The target is a peptidase inhibitor I78 family protein from Pseudomonas, or possibly one domain of it: MQSRLLLTATLLALLAGCASQPAERPGAQACNATRLAHLVGRMPDEATLEKARQQANAERVRVVAPGMVVTLEYDAQRLTLYTDEQGRIKLISCG

The starting binder is a nanobody (VHH) of 122 residues: EVQLQASGGGFVQPGGSLRLSCAASGSLDLYPGVGWFRQAPGKEREFVSAIHLYIPGSSYYADSVKGRFTISRDNSKNTVYLQMNSLRAEDTATYYCAPSNDGDLRGKPDYWGQGTQVTVSS

Folding the sequences together gives this model.
């Protein structure tokens, strides 16, 4: 009986001390495009887009071609791939 | 690495105008945007304006400068401009330009070059 109470109190204290875990830092899982430069020059086919989204830790992905009218709002969970006139990936960024 | 150089500062009376230039030493197409920031003595650097390099017509302004300042780019010269009209004493600051780190064009860059001084006084 006493050892069970000590173990439960210790677990509660550890959980309280773990309140500083990454779950309190939601920005640590925000979209990050810094490792995607190797995709520049490729065609943004479906497989490439899904891999890029996953590698960037993004919830959404969009492709923006020259002259497209798109919304201007910043979306921290969206990966945007800008293409050149030939449809090849030119720049990749979050937002 | 692209280096950005701000120029065009000077002395001007209240109500006057200045045009700042931000010239890039290399290709800007590695960045989603270019921003202008300023720092008055004793204050932190603050966002002034930004232009998106891939989304036409996409310009952003701090509330304090809306309607008075206009950001633009010259595609042929790899240069971004800040036209400053109706200048006020509170616009006195060192002005800096820098490429954006990501799609958040209002975010502070990690590094920026030398600025250009704008002084508005009677």
């Amino acid at each position: 009986m006493q050892s069970r109470l000590l173990l439960t109190a210790t677990l509660l204290a550890l959980l309280a001390g773990c309140a500083s875990q990454p779950a309190e830092r939601p920005g640590a899982q925000a979209c990050n495009a810094t490792r995607l430069a190797h995709l520049v020059g490729r065609m943004p086919d479906e497989a490439t887009l899904e891999k890029a989204r996953q590698q960037a830790n993004a919830e959404r992905v969009r492709v923006v071609a020259p002259g497209m009218v798109v919304t201007l709002e910043y979306d921290a969970q969206r990966l945007t791939l800008y293409t050149d006139e030939q449809g090849r990936i030119k720049l990749i960024s979050c937002g | 690495e692209v280096q950005l150089q701000a120029s065009g500062g000077g002395f001007v009376q209240p109500g006057g105008s200045l045009r700042l230039s931000c010239a890039a030493s290399g290709s800007l197409d590695l960045y989603p945007g270019v921003g202008w920031f300023r720092q008055a003595p004793g204050k932190e650097r603050e966002f002034v304006s930004a232009i998106h390099l891939y989304i036409p017509g996409s310009s952003y302004y701090a509330d304090s400068v809306k309607g008075r300042f206009t950001i633009s780019r010259d595609n042929s010269k790899n240069t971004v401009y800040l036209q400053m009209n109706s200048l006020r004493a509170e616009d006195t600051a060192t002005y800096y330009c820098a490429p954006s780190n990501d799609g958040d064009l209002r975010g502070k860059p990690d590094y920026w070059g030398q600025g250009t001084q704008v002084t508005v006084s009677s």

The site combines strand residues of the target, including Y82, K90, L91, S93 and C94, with loop residues such as V70, L72 and Y74. In the nanobody's CDR1, D29 forms a salt bridge with target K90, and P32 rests on L91. In CDR2, H52 hydrogen-bonds to target Y82, Y54 lies across Y82, K90 and L91, I55 covers V70 and L72, and S58 also meets L72. Framework Y60 hydrogen-bonds to the backbone of target L72. In CDR3, G103 pairs its backbone with that of target C94, and D104 sits against Y74.

Numbering runs sequentially along each chain and follows no antibody scheme, and every replacement is in the binder. All structures and binding outcomes here are computed predictions, not measurements. Each step is compared with the reference, the best design so far, which at first is the starting nanobody.

Step 1 makes the replacement H52K, and predicted affinity falls. Histidine offers target Y82 both a flat ring to lean on and a hydrogen bond, while the lysine variant cannot be placed reliably on the target. A flexible, charged chain is probably a poor substitute for that compact ring.

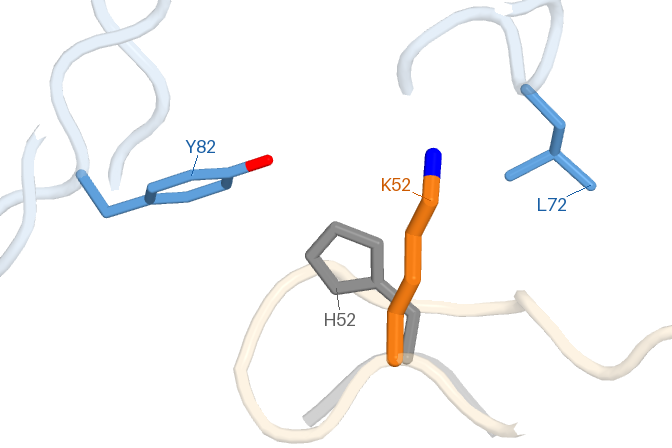
H52K laid onto the earlier design's pose, with the old side chain in gray, the new one in orange, and target L72 and Y82 in blue. Throughout, dashed lines are the polar contacts of just the one model drawn; the discussion ignores those that don't recur across predictions.

Step 2 combines Y54W, I55F and D104V, and the predicted effect is negative. The original residues touch the target's Y82, K90 and L91 patch, its V70 and L72 patch, and Y74, respectively. Two side chains grow and the third loses its charge. The variant's binding geometry is uncertain, and no single replacement can be blamed.

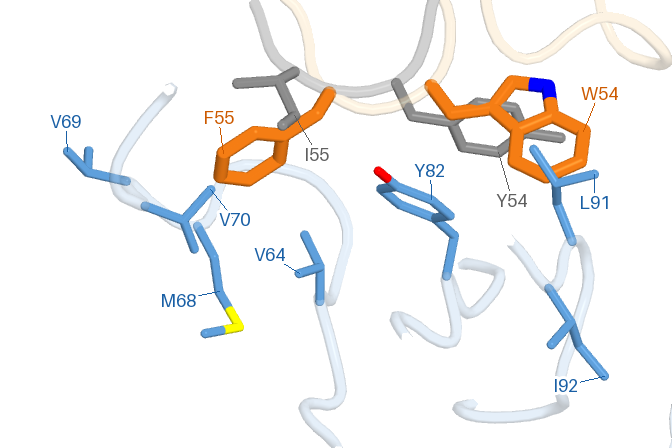
Y54W and I55F laid onto the earlier pose, near target V64, V70, Y82 and L91.

G103K, in step 3, is predicted to be harmful. G103 hydrogen-bonds to target C94 through the backbone, which lysine could in principle also do, but the variant has no dependable pose. Glycine may allow a backbone shape or a close approach that a side chain hinders.

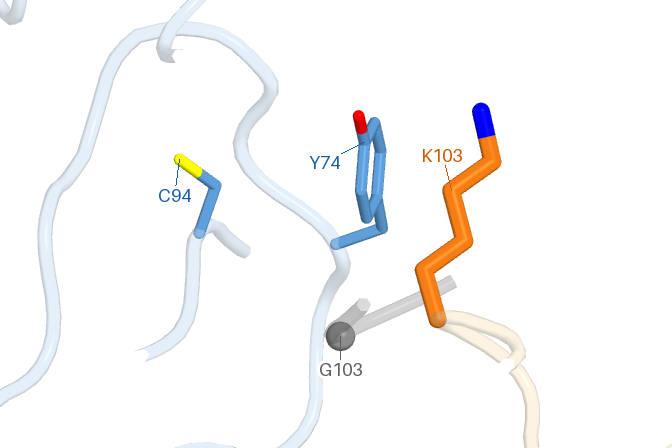
G103K beside target Y74 and C94.

In step 4, Y31L, S58I and G103N come together, and predicted affinity falls. In the reference, Y31 only grazes target L91, S58 lies against L72, and G103 bonds to C94. The new contacts cannot be read with confidence. The result fits a preference for glycine at 103, although either of the other replacements could contribute.

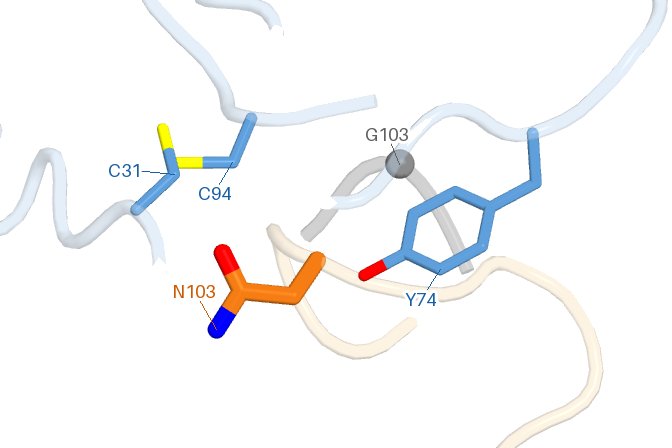
G103N superposed on the earlier pose, with target C31, Y74 and C94.

Step 5 tries Y54I, with a negative predicted effect. The tyrosine spreads over target Y82, L91 and K90, whose side chain is largely hydrocarbon despite its charged tip. The variant's placement is unresolved, but a shorter, branched side chain plausibly cannot cover the same area as an aromatic ring.

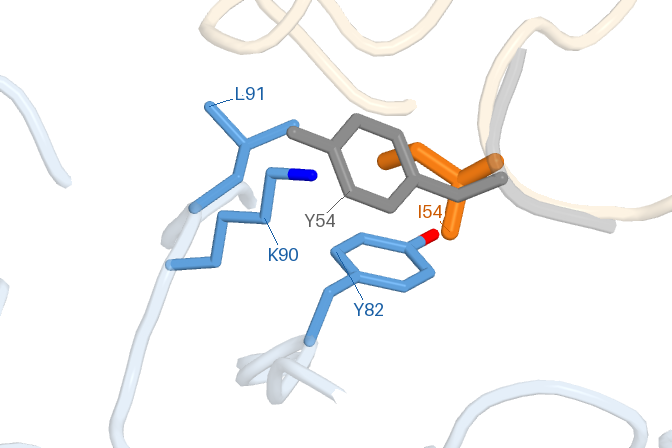
Y54I laid onto the earlier pose, facing target Y82, K90 and L91.

With D102Y in step 6, predicted affinity falls. This CDR3 aspartate makes only glancing contact with target Y74 and C94, and the tyrosine variant yields no trustworthy arrangement. Such light contacts do not explain the loss. The aspartate might help shape the loop that presents the neighbouring G103.

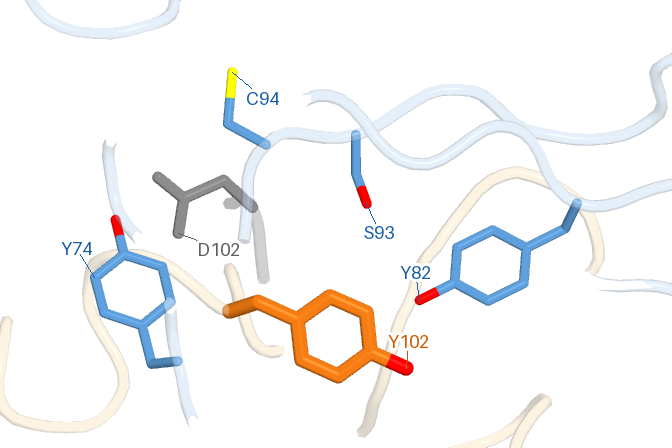
D102Y on the earlier pose, with target Y74, Y82, S93 and C94.

Step 7 groups D29I, H52V and I55M, a set predicted to be harmful. Isoleucine cannot make the salt bridge to target K90, valine cannot make histidine's hydrogen bond to Y82, and methionine changes the shape offered to V70 and L72. The modelled complex is too uncertain to separate these effects, though the result agrees with step 1 in favoring H52.

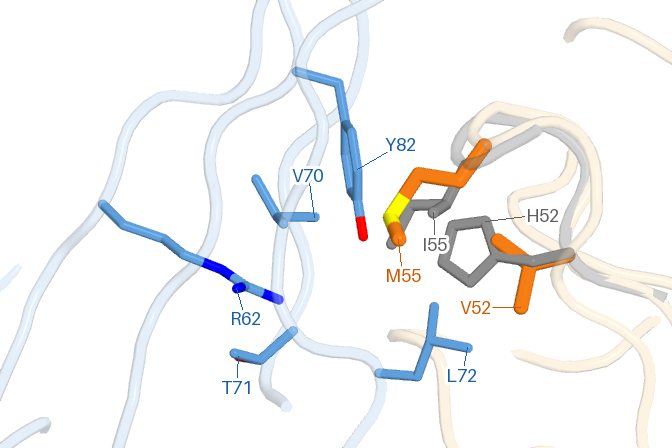
I55M and H52V laid onto the earlier pose, among target R62, V70, T71, L72 and Y82.

Step 8 brings in P32Y, G103R and D104N, and the predicted effect is negative. The old residues contact target L91, C94 and Y74, respectively, and where the new ones sit is unclear. Large side chains at 32 and 103 may crowd the interface, but a joint result is no verdict on each member.

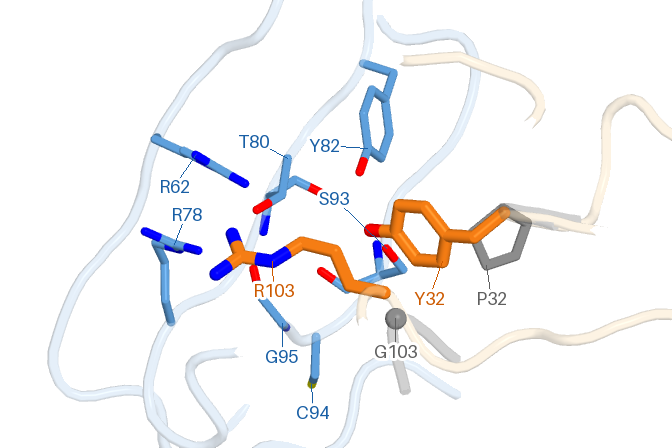
G103R and P32Y superposed on the earlier pose, near target R62, R78, Y82, S93 and C94.

Step 9 takes D104N alone, and predicted affinity rises. Asparagine rests against target Y74 just as aspartate does. The two are nearly the same size, so a likely explanation is that a neutral amide costs less than a carboxylate to shield from water beside an aromatic ring. This also suggests that the loss in step 8 comes from its companions. D104N is carried into the new reference.

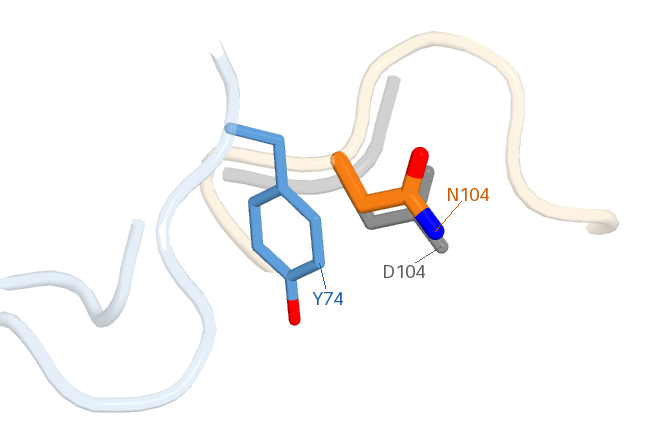
D104N next to target Y74.

Step 10 adds Y54W, and predicted affinity falls sharply. The tyrosine's contacts with target Y82, K90 and L91 give way to a complex with no well-defined pose. Tryptophan is also aromatic, but its larger ring system apparently does not fit with the binder residues present in this reference.

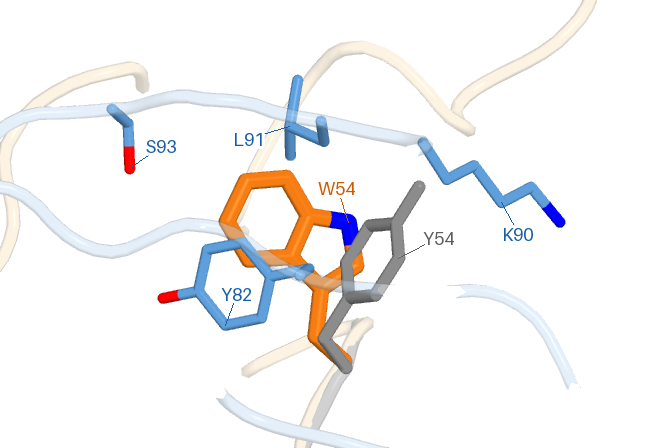
Y54W laid onto the earlier pose, with target Y82, K90, L91 and S93.

S58G, in step 11, is predicted to be helpful. Position 58 itself now only brushes target L72, but binder Y60 settles against L72 and binder P56 gains contact with target G67. Removing the serine side chain may let CDR2 and the adjoining framework fit more closely around the target loop. S58G joins D104N in the reference.

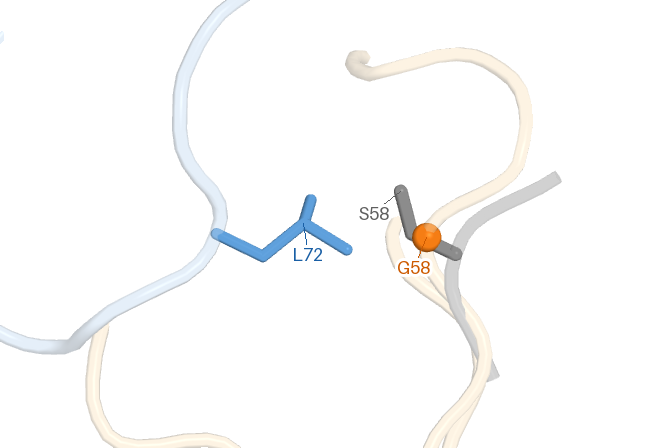
S58G beside target L72.

Step 12 pairs D29R with N104R, and the predicted effect is strongly negative. The first puts a positive charge where aspartate pairs with target K90, and the second puts a long, charged side chain where a small amide meets Y74. Repulsion and crowding are both plausible, but the variant has no reliable structure to tell them apart.

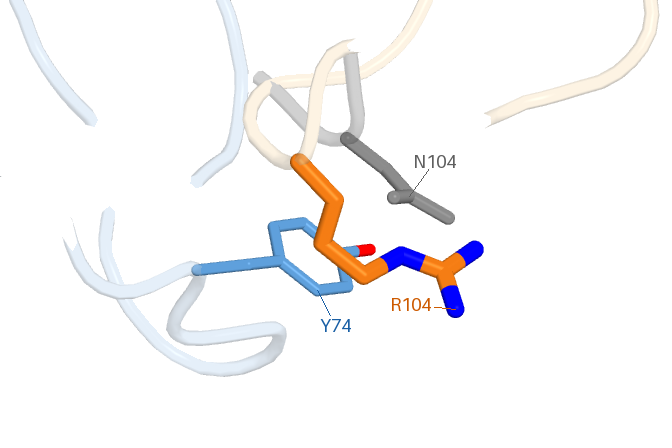
N104R on the earlier pose, beside target Y74.

In step 13, Y54I and G58K together are predicted to be very harmful. The variant gives up the ring that now lies on target Y82 and L91, and adds a long side chain where glycine skims L72. Its own contacts remain uncertain. Y54I is already unfavorable alone in step 5, and the lysine may add to the cost.

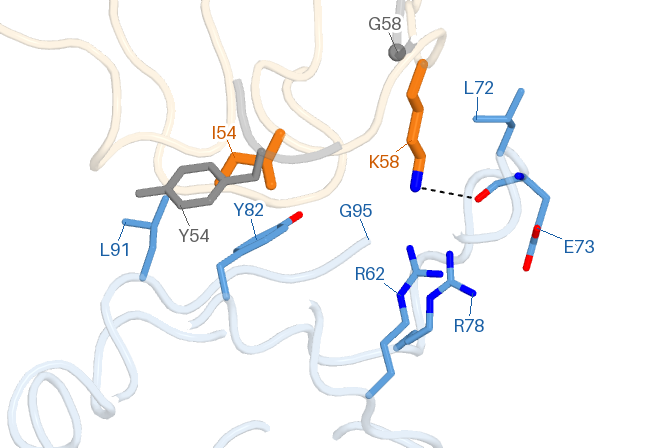
Y54I and G58K with target residues including L72, E73, Y82 and L91.

Step 14 makes N101R, which is predicted to be harmless, leaving affinity about the same. This CDR3 asparagine has no consistent contact with the target, and arginine reaches just far enough to graze S93. The position seems peripheral enough to accept a long, charged residue. The reference stays as it is.

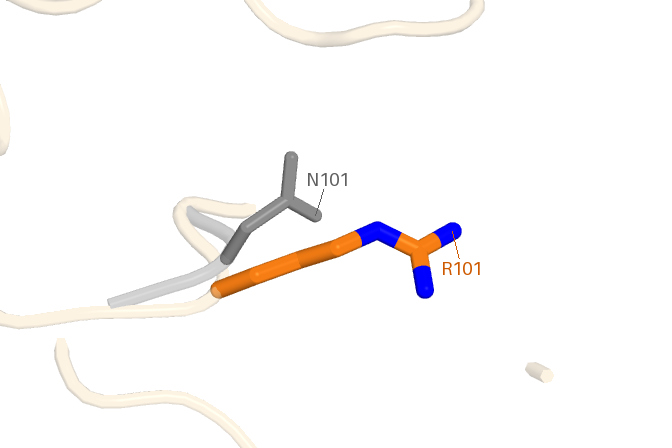
N101R, with no target residue close enough to be drawn.

With P32V in step 15, predicted affinity falls. Proline sits firmly against target L91, whereas valine makes only faint contact with Y82, L91 and S93. Those light touches may not repay the lost packing, or the loss of proline's restraint on the CDR1 backbone.

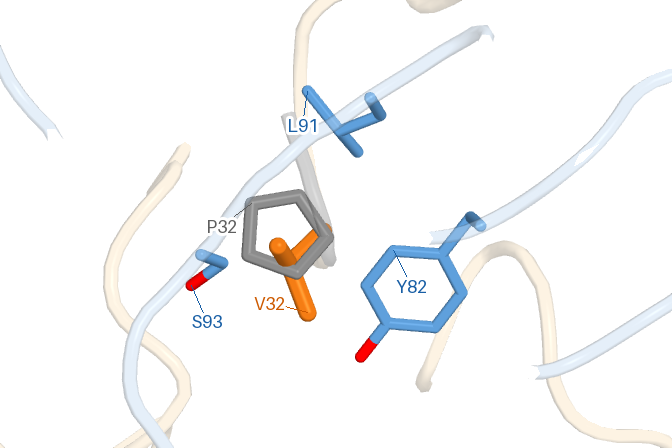
P32V near target Y82, L91 and S93.

Step 16 combines P32V, Y54W and N101R, and predicted affinity rises. W54 lies across target Y82, K90 and L91, V32 lightly touches Y82, L91 and S93, and R101 grazes S93. Binder D29 loses its packing and salt bridge with target K90, so that pairing is dispensable in this setting. All three replacements enter the reference.

Tried singly, P32V is predicted to be harmful, Y54W very harmful and N101R neutral, so the combination could not be deduced by adding them up. Positions 32 and 54 face the same target patch, and valine may make room for tryptophan in a way proline does not. However, the lone Y54W variant also lacks S58G, so G58 or R101 could be part of what accommodates the larger ring.

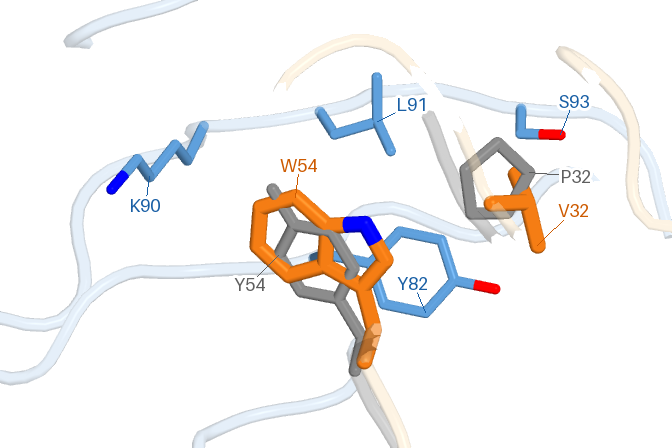
Y54W and P32V with target Y82, K90, L91 and S93.

Step 17 introduces L30K and P56A, and the predicted effect is positive. Position 30 in CDR1 only skims target L91 before and after. Position 56 in CDR2 has no persistent target contact in this reference or in the variant. The contacts do not explain the gain, which might reflect a more water-compatible residue at 30 or a less constrained loop at 56. Both replacements are kept.

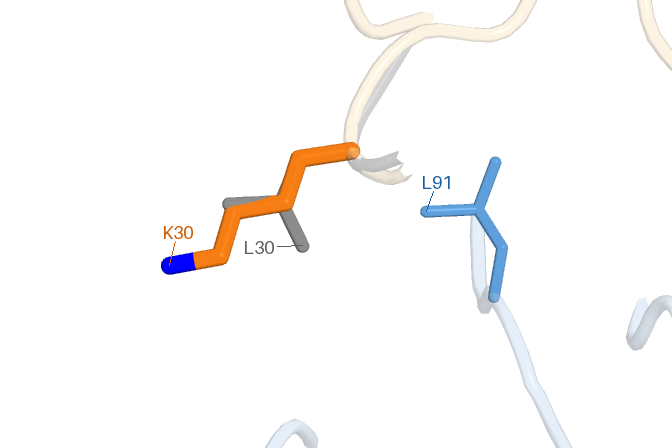
L30K near target L91, with the old binder laid onto the new pose.

Step 18 tries G58K, and predicted affinity falls steeply. Lysine presses against target L72, which glycine hardly reaches, so more contact at one position need not mean a better interface. Read alongside S58G, this suggests that a side chain here interferes with the fit of the surrounding loop.

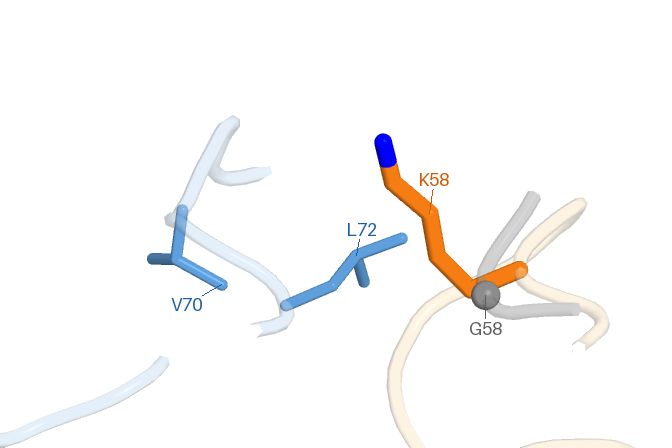
G58K beside target V70 and L72.

The best design overall comes from step 17 and carries L30K, P32V, Y54W, P56A, S58G, N101R and D104N. It is predicted to bind far better than the start, and its interface is modelled with confidence. Its sequence is: EVQLQASGGGFVQPGGSLRLSCAASGSLDKYVGVGWFRQAPGKEREFVSAIHLWIAGGSYYADSVKGRFTISRDNSKNTVYLQMNSLRAEDTATYYCAPSRDGNLRGKPDYWGQGTQVTVSS

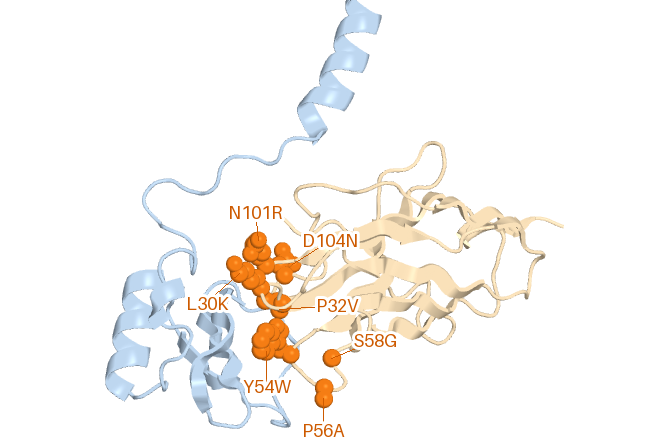
The whole final complex, with the target in pale blue, the binder in pale orange, and the side chains that differ from the start as orange spheres.

On the target's strands, the predictions favor a broad aromatic side chain at binder position 54 to cover Y82, K90 and L91, with H52 supplying packing and a hydrogen bond to target Y82. Tyrosine serves at 54 in the starting context. Tryptophan is favored only in designs that also carry G58, R101 and V32, and that valine rests on target Y82 in the final model.

Along the target's loop, the predictions favor hydrophobic I55 against V70 and L72, Y60 both touching L72 and bonding to its backbone, and glycine at 58. In CDR3 they favor G103 for the backbone hydrogen bond to target C94, and a small neutral amide at 104 against Y74.

The replacements predicted to be worth avoiding are lysine at 52, 58 or 103, isoleucine at 54, tyrosine at 102, and arginines at 29 and 104 together. Positions 32 and 54 share a patch of the target and are best judged together, since replacements predicted to be harmful alone can belong to a favorable combination.